# Designing a Minibinder Against Peptide Deformylase

Peptide deformylase is the bacterial enzyme that removes the formyl group from the start of newly made proteins. The version here comes from *Hydrogenovibrio crunogenus*, and the sequence may be one domain of the protein.

Target sequence: MDKLDIVLYPDEGLREVCKPVPEMTDELDKLIDEMFYTMYDAPGIGLAAPQVAVQQRLIVVDISETKDEPIALLNPEIIKTAGKITWEEGCLSIPGIYAKVDRPSDILVRGMDRDGKTIEFEANELLAVCIQHEIDHLNGKLFIDHLSGLKRTRAIQKFKKEMAEQANS

The binder is a 74-residue minibinder.

Starting design: GREEQRRVVERILRRMGISPEDAYKQYEGAGEFFKDLEEVAEDYLPPEEFREARRQIRRILAELEEEGYDFLEQ

Here is the predicted structure of the unmutated complex.
Amino acid sequence: MDKLDIVLYPDEGLREVCKPVPEMTDELDKLIDEMFYTMYDAPGIGLAAPQVAVQQRLIVVDISETKDEPIALLNPEIIKTAGKITWEEGCLSIPGIYAKVDRPSDILVRGMDRDGKTIEFEANELLAVCIQHEIDHLNGKLFIDHLSGLKRTRAIQKFKKEMAEQANS
Amino acid sequence: GREEQRRVVERILRRMGISPEDAYKQYEGAGEFFKDLEEVAEDYLPPEEFREARRQIRRILAELEEEGYDFLEQ
């Protein structure tokens, strides 16, 4: 299984709105496997296709500690939201940066699964946060976009400093 | 006054490399803004500079409470 390269902020590909997937294909099925492998190896609990340079509406998520509850969704759509939760988020495309983000705590999400079937299910707490975070990527949004101005600017400054230090080592 | 308060805030922001336009976004009120400003300044500025910024921030908050206007509005 080949590990995919993860696209890093501020690459403009992370800001593009991804295109819908009309149907499952063998190529997409392979990509899903590669995305899971990449996500688990990083490590992370979610990954969106634009983070691996594919501008299609595909996300993968697994919040389980044992890495045995994989979810792959194509064309995911949030139908309803309720509640509120604050969670400290990070992103594989902005390594080393974490910040508290407010989101709906409960969602009803719909999408196409790996078998090409439309599915609809409720998610709450961490799973809801993760799915919303990954759907944001499909719309060119990053978790830092949810931060108020001072905190967002400071997060970006820290990231740029970290990247500059790595380049000099 | 309001204009002097803005100049003080802008000086603190400039010391931290933050544009005033970016800094004010997504705040619902002055209290939230100044709480974050103090937190970010503590993280960023050397201790002596932070102590001066903190005094200025707290003075402005006290003035805003007495004056009753919203610092974040034009």
């Amino acid at each position: 299984m080949d590990k995919l390269d993860i696209v890093l902020y501020p690459d403009e590909g992370l800001r593009e709105v991804c295109k819908p997937v009309p149907e499952m294909t063998d190529e997409l099925d392979k990509l899903i496997d590669e995305m899971f492998y990449t996500m688990y190896d990083a490590p992370g609990i979610g990954l969106a296709a634009p983070q691996v340079a594919v501008q299609q509406r595909l996300i993968v998520v697994d919040i389980s500690e044992t890495k045995d509850e994989p979810i792959a969704l194509l064309n995911p759509e949030i139908i309803k939201t309720a509640g509120k939760i604050t969670w400290e988020e990070g992103c594989l495309s902005i390594p080393g940066i974490y910040a508290k983000v407010d989101r709906p705590s409960d969602i009803l999400v719909r999408g196409m699964d790996r078998d090409g079937k439309t599915i609809e299910f409720e998610a709450n707490e961490l799973l809801a946060v993760c799915i919303q975070h990954e759907i944001d990527h499909l719309n060119g949004k990053l978790f830092i976009d949810h931060l108020s101005g001072l905190k967002r600017t400071r997060a970006i400054q820290k990231f740029k400093k970290e990247m500059a230090e790595q380049a000099n080592s | 006054g309001r204009e002097e308060q803005r100049r003080v805030v802008e000086r603190i922001l400039r010391r931290m490399g933050i544009s005033p336009e970016d800094a004010y976004k997504q705040y619902e009120g002055a209290g939230e803004f100044f709480k974050d400003l103090e937190e970010v300044a503590e993280d960023y500025l050397p201790p002596e500079e932070f102590r001066e910024a903190r005094r200025q921030i707290r003075r402005i908050l006290a003035e805003l409470e007495e004056e009753g206007y919203d610092f974040l509005e034009q």

The site is mostly one target helix, from G149 to K161, along with H146, L147 and S148 just before it and a nearby strand, K100 to D102. It offers one prominent oily residue, L150, among basic ones: K151, R154 and K161. The binder meets it with the end of its helix 1, the loop that follows, and helix 2. No laboratory test stands behind this account: the structures and the effects on binding are all computed. Each design below changes one residue of the parent, the best design so far.

## The loop and helix 2 around L150

Q: What does G to D at position 29 do? This residue sits in the binder's loop, and G29 has no steady contact with the target.

A: Predicted binding is unchanged, and the parent stays. D29 finds no steady contact either. The likely reason is simply that this position faces away from the interface, so its added charge has little to act on.

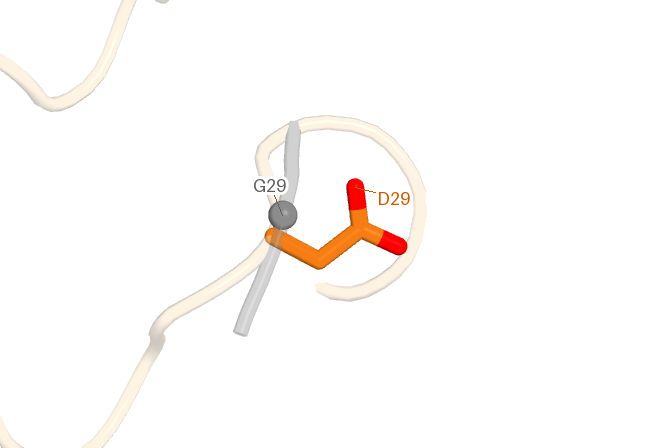
G29D in close-up, with the old side chain in gray and the new one in orange; no target residue is close enough to be drawn. Only one of the repeated predictions is pictured each time, with dashes for its possible hydrogen bonds; some don't hold up in repeat predictions, and the text doesn't count them.

Q: What about F to H at position 33? F33 is on helix 2, where its ring lies against the target's L150.

A: This design is a far poorer predicted binder, so F33 stays. The model no longer settles on a pose it trusts. Histidine is also a ring, but a more polar one, and probably a weaker partner for an oily leucine.

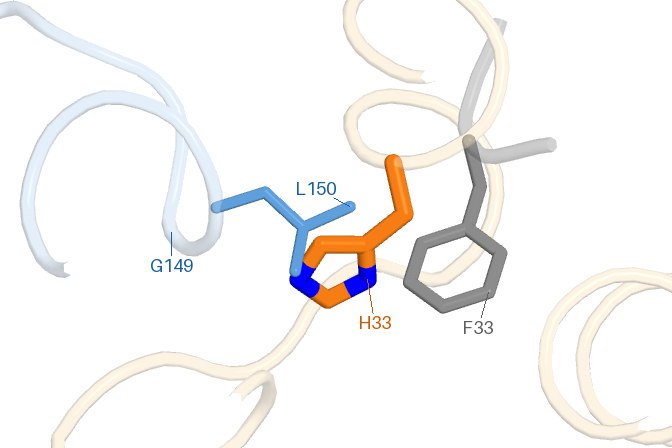
F33H in close-up, with the target's G149 and L150.

Q: Can the loop take A to R at position 23? A23 is a small residue resting against L150.

A: The substitution is predicted to be harmful, and the parent is kept. Its placement on the target becomes uncertain. Arginine is much bulkier than alanine and brings a positive charge to a surface already rich in lysine and arginine, which may explain the loss.

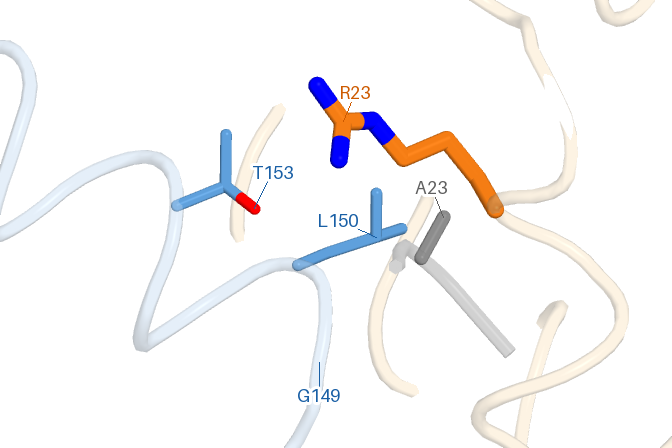
A23R in close-up, with the target's G149, L150 and T153.

Q: What follows from D to S at position 36? D36, on helix 2, lies against the target's K151 and forms a salt bridge with it.

A: By the model, this design is much less likely to bind, and D36 remains. No reliable pose comes back. Serine is polar but uncharged, so it cannot replace the salt bridge, and that is the probable cost.

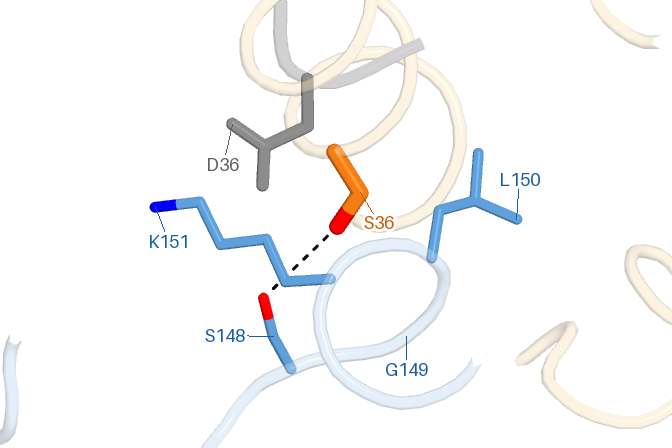
D36S in close-up, with the target's S148, G149, L150 and K151.

Q: Does the shape of an oily side chain matter? Try L to I at position 37, where L37 on helix 2 packs against L150.

A: The new design is far inferior by the score, and the parent holds. The model loses confidence in how the two proteins fit together. Isoleucine is just as oily, so greasiness alone is not the issue. Its branch close to the backbone, which tends to suit helices less well, may be.

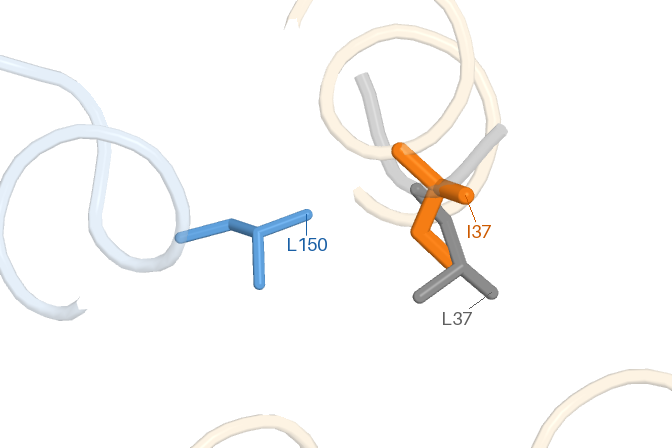
L37I in close-up, with the target's L150.

## From helix 1 to the loop's tyrosine

Q: What does M to H do at position 16? M16 is at the end of helix 1, and its backbone hydrogen-bonds to the target's Q157.

A: Predicted binding is greatly reduced, so M16 stays. The pose is no longer dependable. The contacts don't explain this well, since a histidine has a backbone too. Swapping an oily side chain for a polar one may disturb the binder itself.

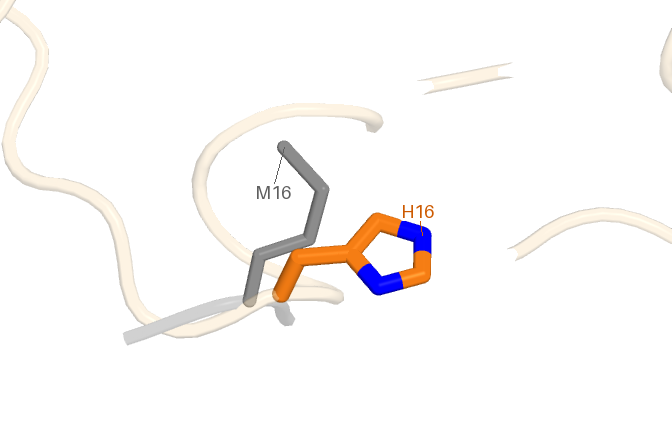
M16H in close-up; no target residue is close enough to be drawn.

Q: Can Y to M at position 27 do the same job? Y27 is a loop residue whose side chain lies over S148 and L150 of the target.

A: It is a far poorer predicted binder, and the parent is unchanged. The model cannot place this design with any certainty. Methionine is oily and fairly long, but it lacks the aromatic ring and the hydroxyl, and one or both probably matter here.

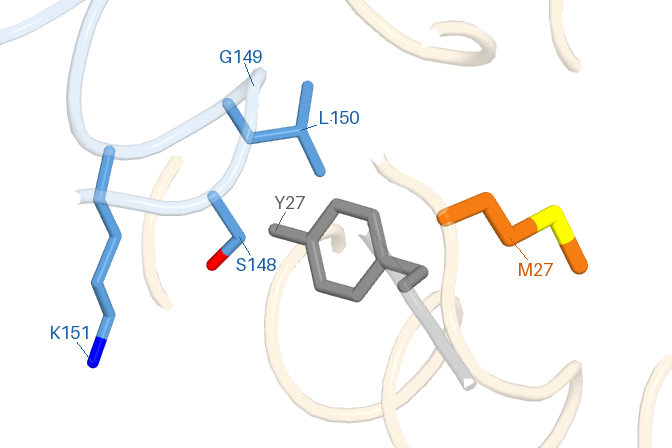
Y27M in close-up, laid onto the earlier design's pose, with the target's S148, G149, L150 and K151.

Q: What happens with L to K at position 13? L13 is on helix 1 and only grazes L150.

A: This substitution is predicted to be harmful, and L13 is retained. K13 has no steady contact with the target. Around it, M16 now reaches L150 and T153, and Y27's side chain hydrogen-bonds to the backbone of L150, but I18 loses L150, Q26 loses S148 and K25 loses its backbone pairing with G149. A charged side chain is probably a poor stand-in for an oily one here.

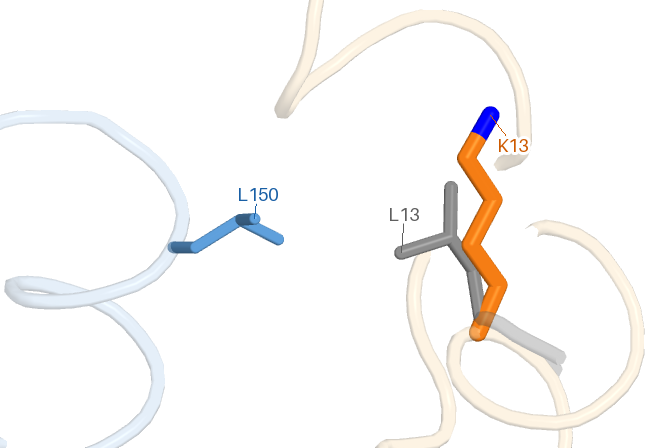
L13K in close-up, with the target's L150.

## Helix 2 at positions 37 and 39

Q: Back at position 37, what does L to V do? The parent's L37 still packs against L150.

A: The design is far less likely to bind, by the model, and leucine stays. Again there is no trustworthy pose. Valine is smaller than isoleucine but also branches next to the backbone, so the same explanation could hold.

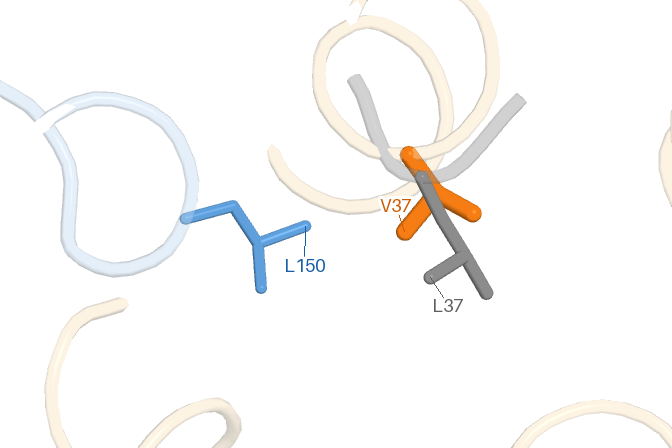
L37V in close-up, with the target's L150.

Q: And L to A at position 37, which removes most of the side chain that covers L150?

A: Predicted binding is about the same, so the parent is kept. A37 makes only slight contact with L150. M16 picks up L150 and T153 and Q26 picks up G149, while I18 and A23 lose L150 and K25 loses its backbone pairing with G149. Alanine is small but unbranched and at ease in helices, which fits the idea that branching, more than lost contact, is the problem at this position.

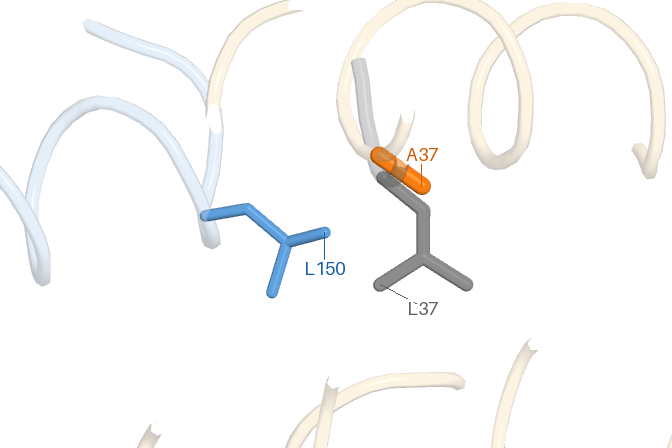
L37A in close-up, with the target's L150.

Q: What does E to I do at position 39? E39 is on helix 2 and forms a salt bridge with the target's K151.

A: This is a far better predicted binder, and it becomes the new parent, carrying I39 forward. I39 packs against R154, and its backbone hydrogen-bonds to Q157. The whole pose shifts: I18 gains G149, K25's backbone bonds to S148, and Q26's side chain bonds to the backbone of H146, while the backbone bond from M16 and A23's contact with L150 are lost. An oily residue may suit this spot better than a charge, but with so much moving, the side chain's own share is unclear.

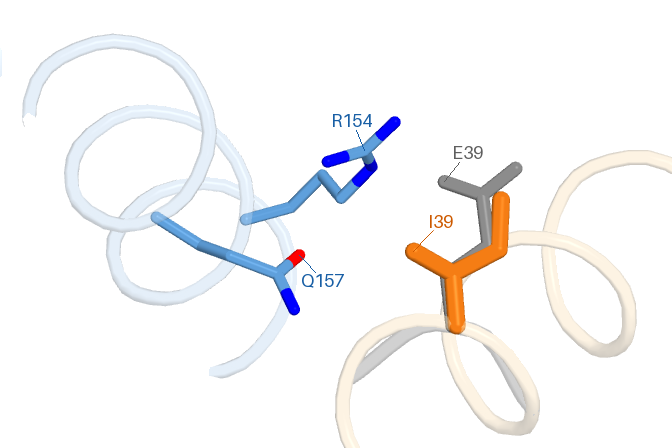
E39I in close-up, with the old binder laid onto the new pose and the target's R154 and Q157.

## The loop from position 18 to 25

Q: What does K to R at position 25 change? In the new parent, K25 sits in the loop and its backbone hydrogen-bonds to S148.

A: Predicted binding is improved, and R25 joins I39 in the parent. The backbone bond to S148 remains, while the arginine side chain packs on S148 and hydrogen-bonds to the backbone of H146, a bond Q26 gives up. D22 also gains contact with S148 and a backbone pairing with G149. The charge is the same, so arginine's larger head, with more ways to hydrogen-bond, is the likely advantage.

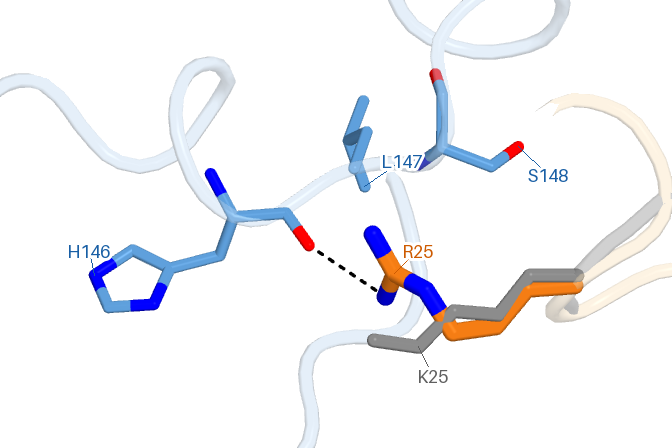
K25R in close-up, with the target's H146, L147 and S148.

Q: Does S to D at position 19 matter? S19 is in the same loop and has no steady contact with the target.

A: The substitution is predicted to be harmless, without any gain, so the parent stays. D19 touches nothing steadily either. Q26 regains its bond to the backbone of H146 and D22 loses S148, a small exchange that seems to balance out.

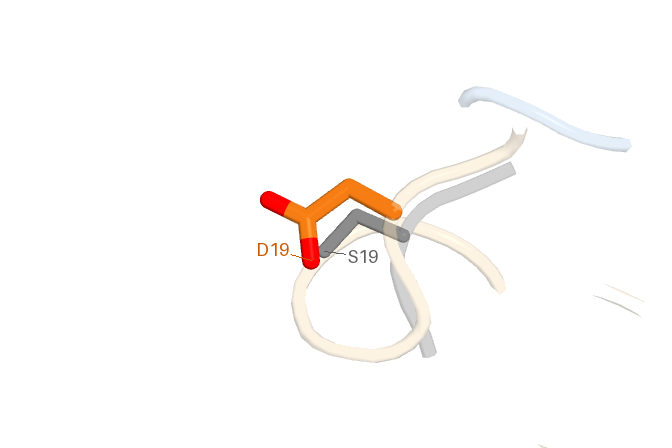
S19D in close-up; no target residue is close enough to be drawn.

Q: How does I to M fare at position 18? I18 is a loop residue nestled against G149, L150 and T153.

A: It is far inferior by the score, and I18 is kept. M18 still packs on L150 and T153 but loses G149, and Q26 gains a bond to the backbone of H146. That is a small change in contacts for so large a drop. The longer, more flexible methionine may simply fit less snugly.

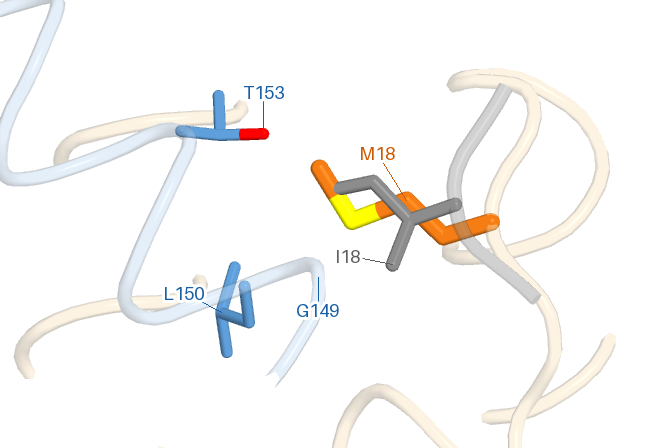
I18M in close-up, with the target's G149, L150 and T153.

Q: Is I to L at position 18 any different, given that leucine is the same size as isoleucine?

A: This too is a poorer predicted binder, though the drop is smaller than with methionine, and the parent holds. L18 keeps G149 but loses L150 and T153. M16 gains T153, while D43 gives up its packing on Q157 and its salt bridge with K161. Size is matched, so isoleucine's shape is probably what suits this pocket.

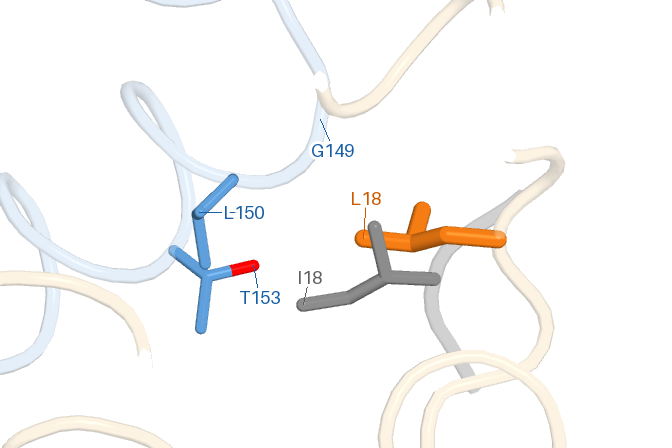
I18L in close-up, with the target's G149, L150 and T153.

## The acidic face of helix 2

Q: What does E to L do at position 32? In the current parent, E32 on helix 2 forms a salt bridge with K151.

A: Predicted binding is sharply reduced, so E32 remains. The model offers no pose worth relying on. Leucine cannot pair with a lysine's charge, which is the likeliest reason.

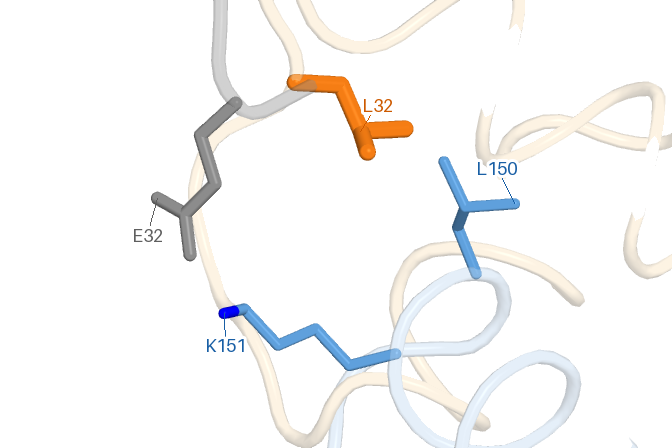
E32L in close-up, laid onto the earlier design's pose, with the target's L150 and K151.

Q: Could D36 be replaced by an oily residue, D to L? Since the pose shifted, D36 packs on L150 and R154 and forms its salt bridge with R154.

A: The design is much less likely to bind, by the model, and D36 stays. Its position on the target cannot be pinned down. Serine failed here by the same measure, so neither polarity nor oiliness seems to replace the negative charge.

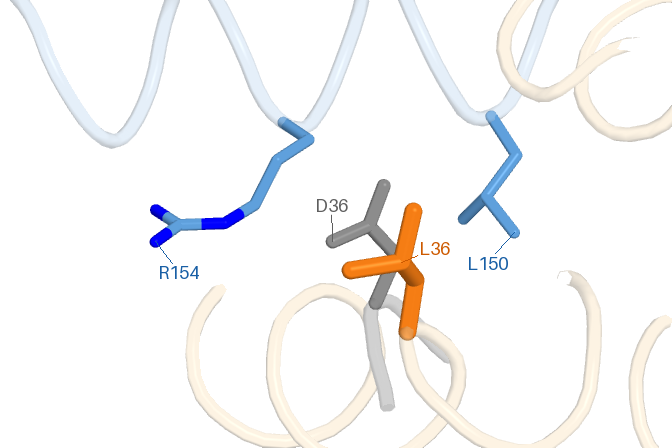
D36L in close-up, laid onto the earlier design's pose, with the target's L150 and R154.

## The finished complex

The best design carries two substitutions, E39I and K25R, and is a far better predicted binder than the starting design.

Final design: GREEQRRVVERILRRMGISPEDAYRQYEGAGEFFKDLEIVAEDYLPPEEFREARRQIRRILAELEEEGYDFLEQ

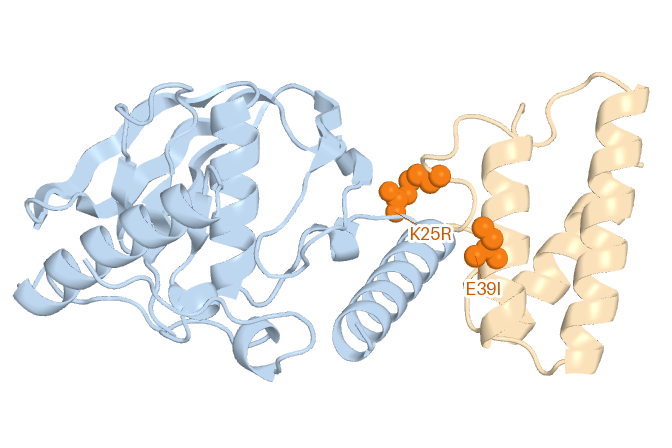
The whole final complex, with the target in pale blue, the binder in pale orange, and the side chains that differ from the start as orange spheres.

## What this target wants from a binder

The predictions favor an oily center over L150, with acidic residues placed to meet the basic ones around it. F33 looks best left as phenylalanine, and Y27 as tyrosine rather than methionine. Position 18 favors isoleucine over leucine or methionine. At position 37, leucine and alanine score alike, while isoleucine and valine do badly, so branched side chains are best avoided there.

For charge, the predictions favor keeping D36 and E32, which face R154 and K151 in the final pose. Not every acid helps, though: at position 39 isoleucine is strongly preferred to glutamate, perhaps partly because the pose shifts. At position 25, arginine is favored over lysine, where it reaches the backbone of H146. That was tried only with I39 already in place. Arginine is not welcome everywhere in the loop, as position 23 shows.

L13 and M16 are also best left alone, although their contacts say little about why. Positions 19 and 29 tolerate aspartate and touch nothing, so they offer little to gain. D22, Q26, E28, V40, D43 and Y44 also touch the target in the final model, but none was varied, so their importance is untested even by prediction.